Substitutions in a minibinder against ferric uptake regulation protein

The target is ferric uptake regulation protein: MSTDRIELKDIGLKVTFPRLKILDVFRNSEQRHLSAEDVYRLLMNDGVEIGLATVYRVLTQFEQVDLLKRSQLGSSKAVYELNDGERNHGHIVCTQSGDVTEFYDPQIEKRLQKICEERGFTLSEHTITVFATPKA

The starting minibinder is: SSREERERLLFRVFDALYQVISAQRRRGASEEEIYREIMEMIERMLRETGDERLRRAYDEFERAVRRGDLSFDGIWDIFERVFRQ

Modelled complex:
Amino acid sequence: MSTDRIELKDIGLKVTFPRLKILDVFRNSEQRHLSAEDVYRLLMNDGVEIGLATVYRVLTQFEQVDLLKRSQLGSSKAVYELNDGERNHGHIVCTQSGDVTEFYDPQIEKRLQKICEERGFTLSEHTITVFATPKA
Amino acid sequence: SSREERERLLFRVFDALYQVISAQRRRGASEEEIYREIMEMIERMLRETGDERLRRAYDEFERAVRRGDLSFDGIWDIFERVFRQ
């Protein structure tokens, strides 16, 4: 609770009840990747009544200040996670269960940086989503 | 239930709204361009679902844009209110 107040102030956001509670959800959840519906349902289950519009507003604000990262996983699912690595990481989506595993490979990062440089660009950010099945 | 179906559609709408706004902001689109893209997204979803609440939300959104009193934060409230009815 007090750690969340310090973090919000450090990134220049006013401390509000919805912001604290949503940040709590991400800090305390065993699932790292949460959809907006997951956040809403977790709050409701904890007896915290925050409207769906407010949840989306806070998630948007948190993404804008890089407190959260948003990933579009397929056509129908978007998920959010704490931006705690300060690096671009990818996601592997299990096609059988829908479970999400993150990965980071510096060789992929270096390759993307080189591709950009060779074409006159500096890599800013990237996303990688891999759809895979479990090994037998 | 009809209540659960209504909530699932609202979640789909909100996810789509967020995606449009985020994508357009990354490419530097103006507010007018973003609002136009939102209206097109709502029209597409209305064609796919036939849900009259999307028609009502579209009309409220369009009126708010014309009056110049819509913020991006206010967009969510329009849809939540319409879908609550």

All structures and effects on binding described here are predicted by computation, and none is measured.

The first mutant combines Leu10Met and Phe14Ile in helix 1, and its predicted affinity is far lower than that of the starting design, which remains the template. Both original residues rest against target Leu52, and Phe14 also meets target Ala53 and Tyr56. The mutant cannot be placed reliably on the target. This hydrophobic patch probably fits less well, though either substitution could be responsible.

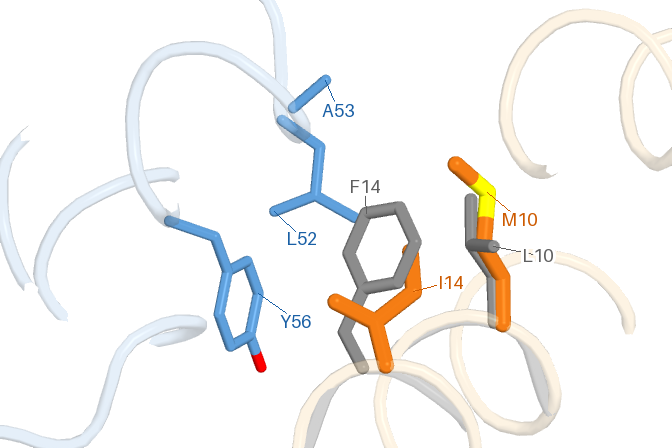
Leu10Met and Phe14Ile are overlaid on the template's pose, with old side chains gray, new ones orange, and target Leu52, Ala53 and Tyr56 blue. The close-ups each come from a single predicted structure, whose polar contacts are dashed; the discussion ignores those that don't recur across predictions.

Pairing Phe14Ile with Arg25Leu is strongly disfavored by the calculation, and no dependable binding mode emerges. Binder Arg25 only grazes target Gln64, so suspicion falls on replacing the broad Phe14 ring with a shorter, branched side chain, although that change is not isolated.

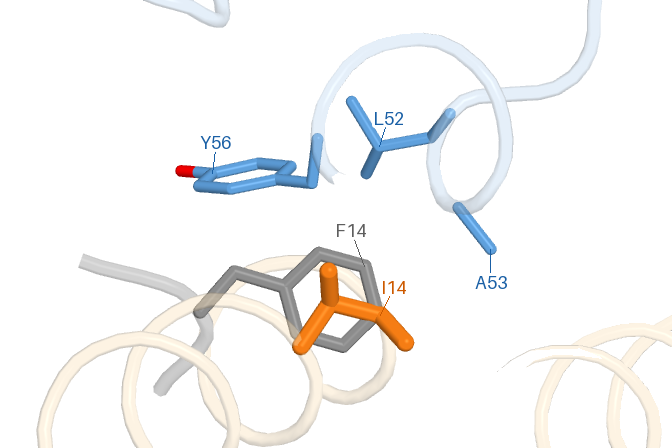
Phe14Ile is shown beside target Leu52, Ala53 and Tyr56.

Asp15Glu with Asp77Thr is expected to reduce affinity. In the template, Asp15 hydrogen-bonds to target Tyr56, and Asp77 in helix 4 forms a salt bridge with target Arg57. The mutant's placement is uncertain, but glutamate may overreach the first partner, and threonine has no charge to offer the second.

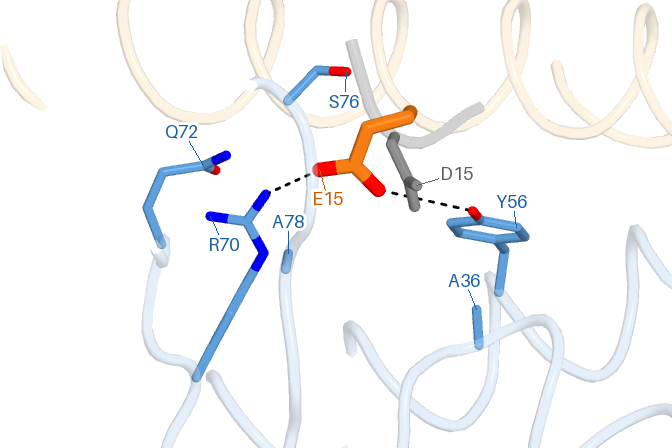
Asp15Glu appears with target Tyr56, Arg70 and Gln72.

With Asp15Arg and Arg26His, predicted affinity is much lower, and the complex is poorly defined. Binder Arg26 has no consistent partner in this template. The likelier cause is position 15, where a long cation replaces the short hydrogen-bond acceptor for target Tyr56.

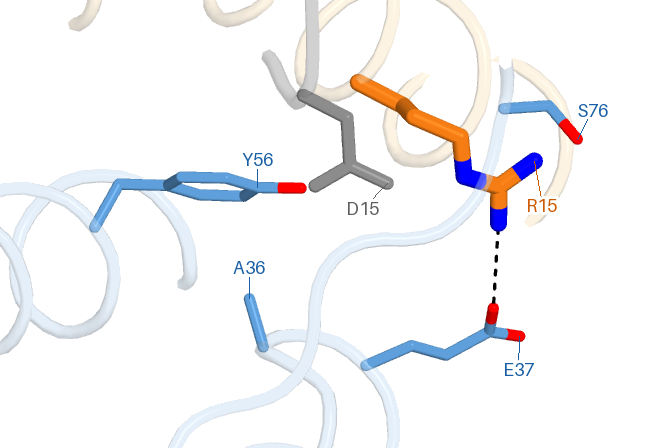
Asp15Arg is drawn near target Ala36, Glu37 and Tyr56.

The calculation disfavors Glu7Tyr on its own. Near the start of helix 1, Glu7 forms a salt bridge with target Arg41. Tyrosine's contacts cannot be assigned with confidence, but losing the charge pair is a plausible explanation.

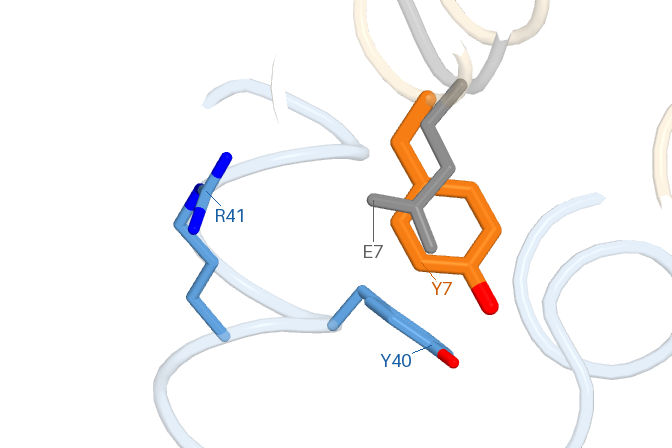
Glu7Tyr is shown with target Tyr40 and Arg41.

Tyr18Leu is expected to enhance affinity, and this mutant becomes the template. The helix 1 tyrosine lies against target Thr60 and Arg70 and hydrogen-bonds to target Glu63, whereas leucine settles against target Tyr56 and Tyr80. Nonpolar contact with these rings seems to make up for the lost hydrogen bond, at least in this sequence background.

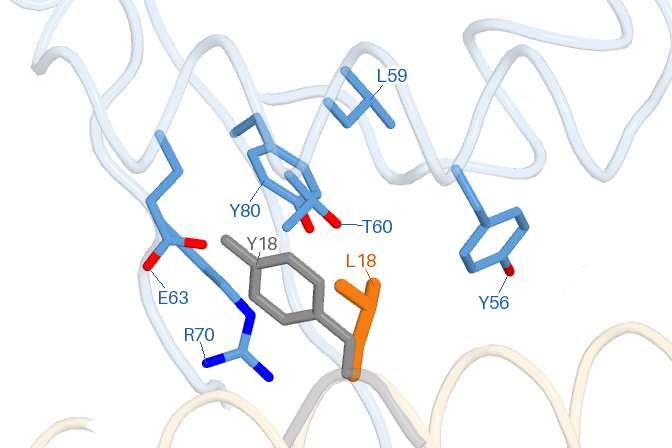
Tyr18Leu appears among target Tyr56, Thr60, Glu63, Arg70 and Tyr80.

Phe14Tyr together with Trp76Lys gives far lower predicted affinity and no trustworthy pose. Binder Phe14 and Trp76, from helices 1 and 4, both cover target Ala53 and Tyr56. Adding a hydroxyl to one ring and replacing the other with a charged chain probably makes this surface costlier to bury.

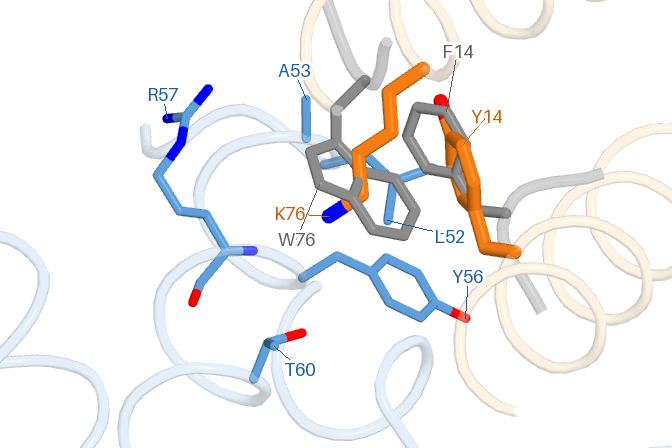
Phe14Tyr and Trp76Lys are shown with target Leu52, Ala53, Tyr56, Arg57 and Thr60.

Asp15Ser plus Asp73Glu is heavily disfavored by the calculation, leaving the binder's position unresolved. Serine may be too short to keep the Asp15 hydrogen bond to target Tyr56. In helix 4, Asp73 lies against target Arg57 and makes a backbone hydrogen bond with it, an arrangement that a longer side chain could disturb.

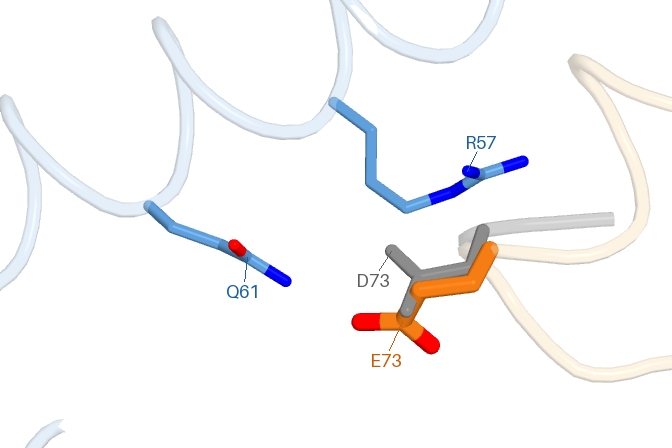
Asp73Glu is drawn beside target Arg57 and Gln61.

For Phe11Ile with Gln19Ser, both in helix 1, predicted affinity is higher, and the pair enters the template. Ile11 keeps the phenylalanine's contacts with target Glu37 and Leu52 but gives up target Tyr40. Binder position 19 only brushes target Arg70 and Gln72 before and after, and loses a faint contact with target Ser75. A ring appears unnecessary at position 11, but these contacts do not explain the gain.

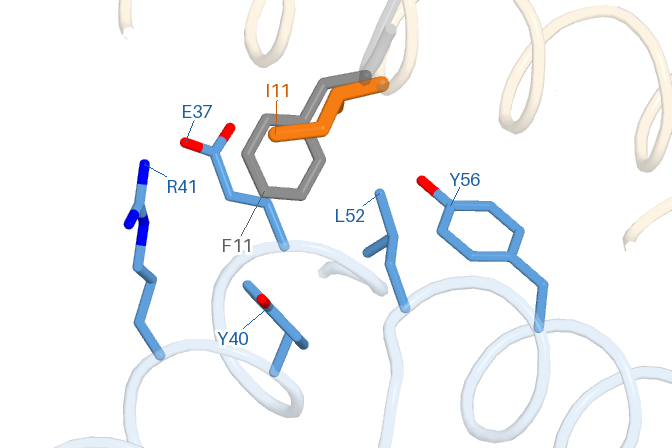
Phe11Ile appears with target Glu37, Tyr40 and Leu52.

Ile11Thr and Arg25Trp are together expected to reduce affinity sharply. Thr11 gains a hydrogen bond to target Glu37 but leaves target Leu52, as does binder Leu10. Trp25 still touches target Gln64, without the hydrogen bond that Arg25 makes in the current template. A new hydrogen bond from binder Asp73 to target Gln61 evidently does not offset these changes, suggesting that extra polar contacts are a poor trade for covering the target's Leu52.

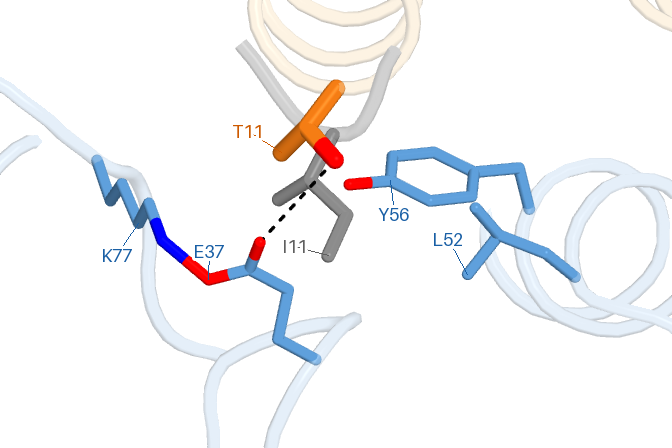
Ile11Thr is shown near target Glu37, Leu52 and Tyr56.

The reversion Leu18Tyr leaves predicted affinity about the same, so the template keeps leucine. Tyrosine gives up target Tyr56 but hydrogen-bonds to the target's Glu63 and Leu59 backbone, while binder Ser22 loses its own bond to Glu63. These exchanges may cancel, and leucine's earlier advantage apparently depends on the surrounding sequence.

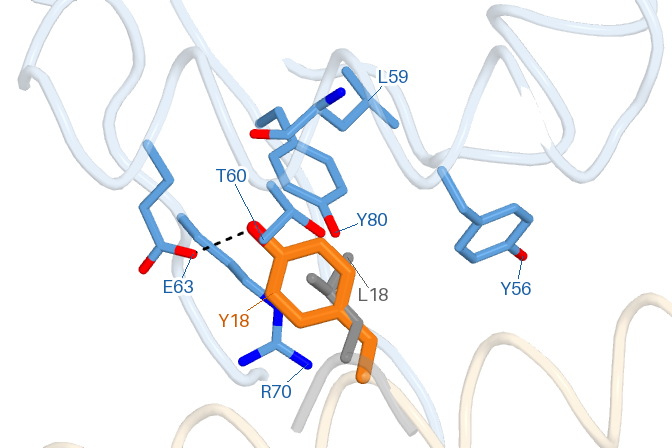
Leu18Tyr is drawn among target Tyr56, Leu59, Thr60, Glu63, Arg70 and Tyr80.

Ser2Pro with Leu70Ala is favored by the calculation, and both substitutions are carried forward. Neither binder position, one at the start of helix 1 and the other in a loop, has a lasting target contact before or after. Elsewhere, binder Trp76 now reaches target Thr60. Proline often suits the beginning of a helix, and a smaller loop residue might let helix 4 shift, but any such effect is indirect and cannot be assigned to either one.

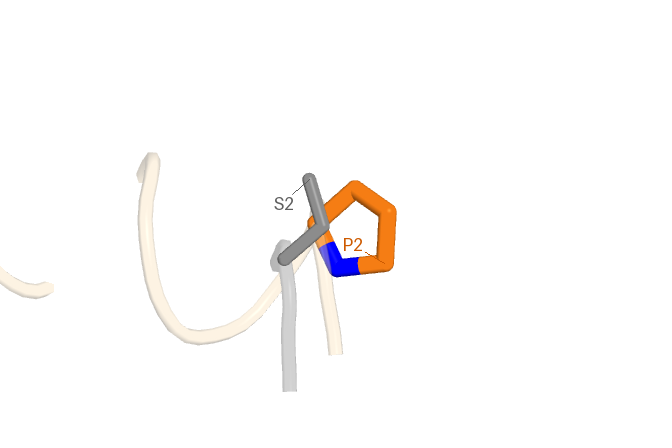
Ser2Pro is shown with no target residue close enough to draw.

Combining Leu18Ile with Arg53Tyr makes little difference to predicted affinity, and neither is kept. Ile18 retains target Tyr56 and trades target Tyr80 for Arg70, while binder position 53, in helix 3, stays off the interface. Packing is lost between binder Arg25 and target Gln64, and between binder Trp76 and target Thr60, at no evident net cost.

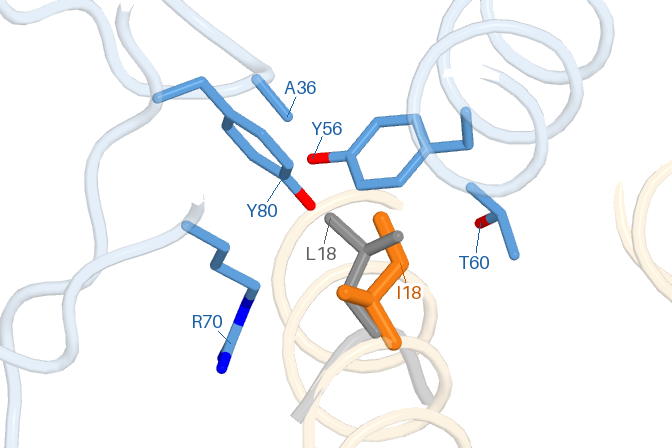
Leu18Ile appears with target Tyr56, Thr60, Arg70 and Tyr80.

Met41Leu is essentially neutral in the calculation, and the template stands. Neither side chain engages the target from this helix 2 site. Binder Trp76 again loses target Thr60, which suggests that this contact matters little by itself.

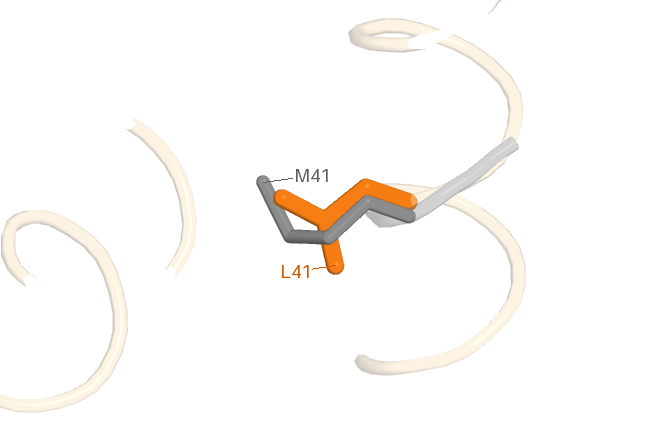
Met41Leu is shown without any target residue nearby.

Ser19Arg with Asp77Asn has lower predicted affinity. Arg19, like serine, only skims the target, though it brings positive charge near target Arg70. Neutral Asn77 loses the salt bridge to target Arg57, and the backbone hydrogen bond between binder Asp73 and that arginine also disappears. Together with the earlier threonine mutant, this points to a need for negative charge at position 77, although both mutants carry a second substitution.

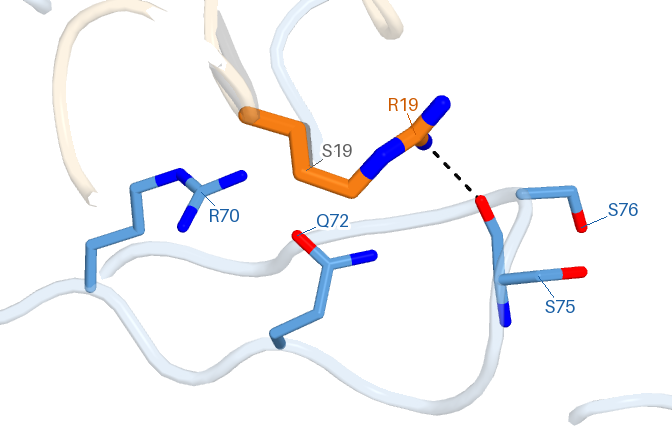
Ser19Arg is drawn near target Arg70, Gln72, Ser75 and Ser76.

Arg3Glu and Arg36Glu are expected to leave affinity roughly unchanged and are not adopted. These binder sites in helices 1 and 2 have no persistent target partner with either charge, which probably explains their tolerance.

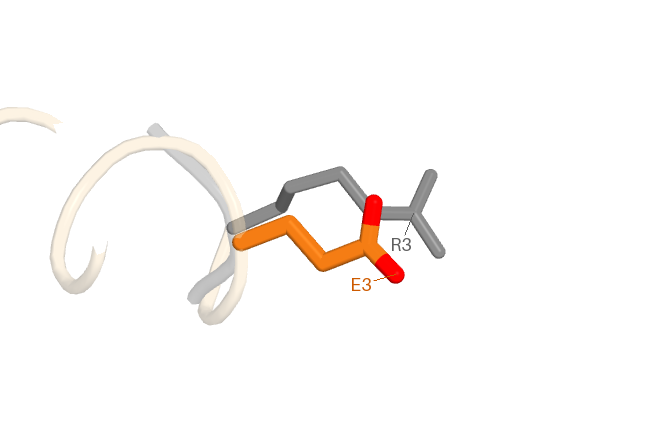
Arg3Glu appears with no target residue in drawing range.

Glu80Lys is disfavored by the calculation. From helix 4, Glu80 hydrogen-bonds to the backbone of target Leu52 and Ala53, presumably accepting from their amide groups. Lysine still touches Ala53 but cannot play that role. The disturbance spreads along the helix, as binder Asp73 loses its backbone bond with target Arg57 and binder Trp76 loses target Ala53 and Thr60.

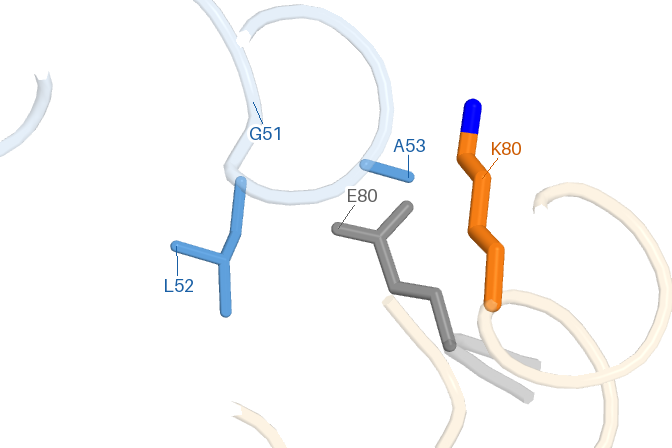
Glu80Lys is shown beside target Gly51, Leu52 and Ala53.

With Phe14Lys, predicted affinity is far lower, and no convincing complex forms in the model. A flexible, charged chain replaces the ring that covers target Leu52, Ala53 and Tyr56. This single substitution isolates position 14 and supports the inference from the isoleucine and tyrosine mutants that the site prefers a nonpolar aromatic ring.

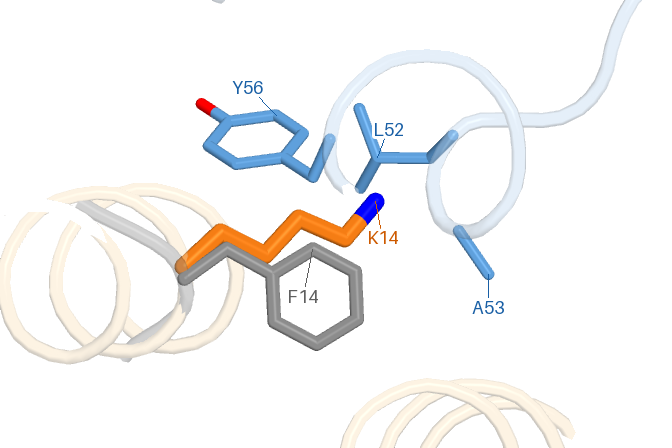
Phe14Lys is overlaid on the template's pose beside target Leu52, Ala53 and Tyr56.

The best design carries Ser2Pro, Phe11Ile, Tyr18Leu, Gln19Ser and Leu70Ala. Its interface is confidently modelled, and its predicted affinity is far higher than that of the starting design. Its sequence is: SPREERERLLIRVFDALLSVISAQRRRGASEEEIYREIMEMIERMLRETGDERLRRAYDEFERAVRRGDASFDGIWDIFERVFRQ

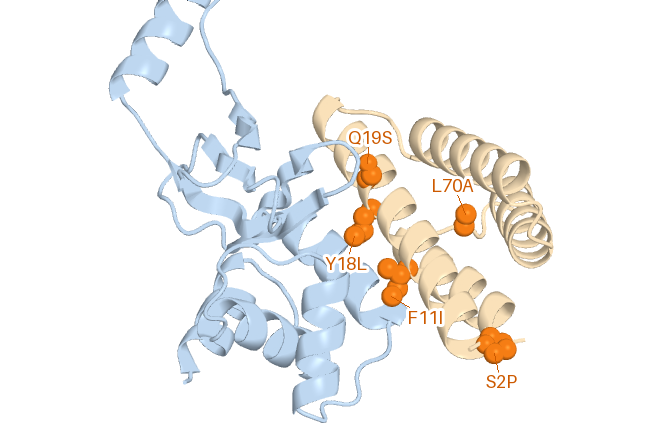
The whole final complex is shown with the target pale blue, the binder pale orange and the side chains that differ from the start as orange spheres.

The predictions favor a binder that covers target Leu52, Ala53 and Tyr56 with hydrophobic side chains from helices 1 and 4. On the binder, phenylalanine at 14 has the clearest support, flanked by Leu10, Trp76 and a nonpolar residue such as isoleucine at 11. Position 18 is more permissive, with leucine retained but tyrosine and isoleucine tolerated in later templates.

Around this center, the calculation favors acidic binder residues: Glu7 for target Arg41, Asp15 for target Tyr56, Asp73 and Asp77 for target Arg57, and Glu80 for the target backbone at Leu52 and Ala53. Single substitutions support Glu7 and Glu80, while the aspartates rest on paired changes. At the edge of the final model, binder Ser22 and Arg26 engage target Glu63, and binder Arg25 bonds to target Gln64. The predictions argue against putting polar or charged groups into the hydrophobic center, shrinking the ring at 14, or neutralizing or reversing the surrounding acids.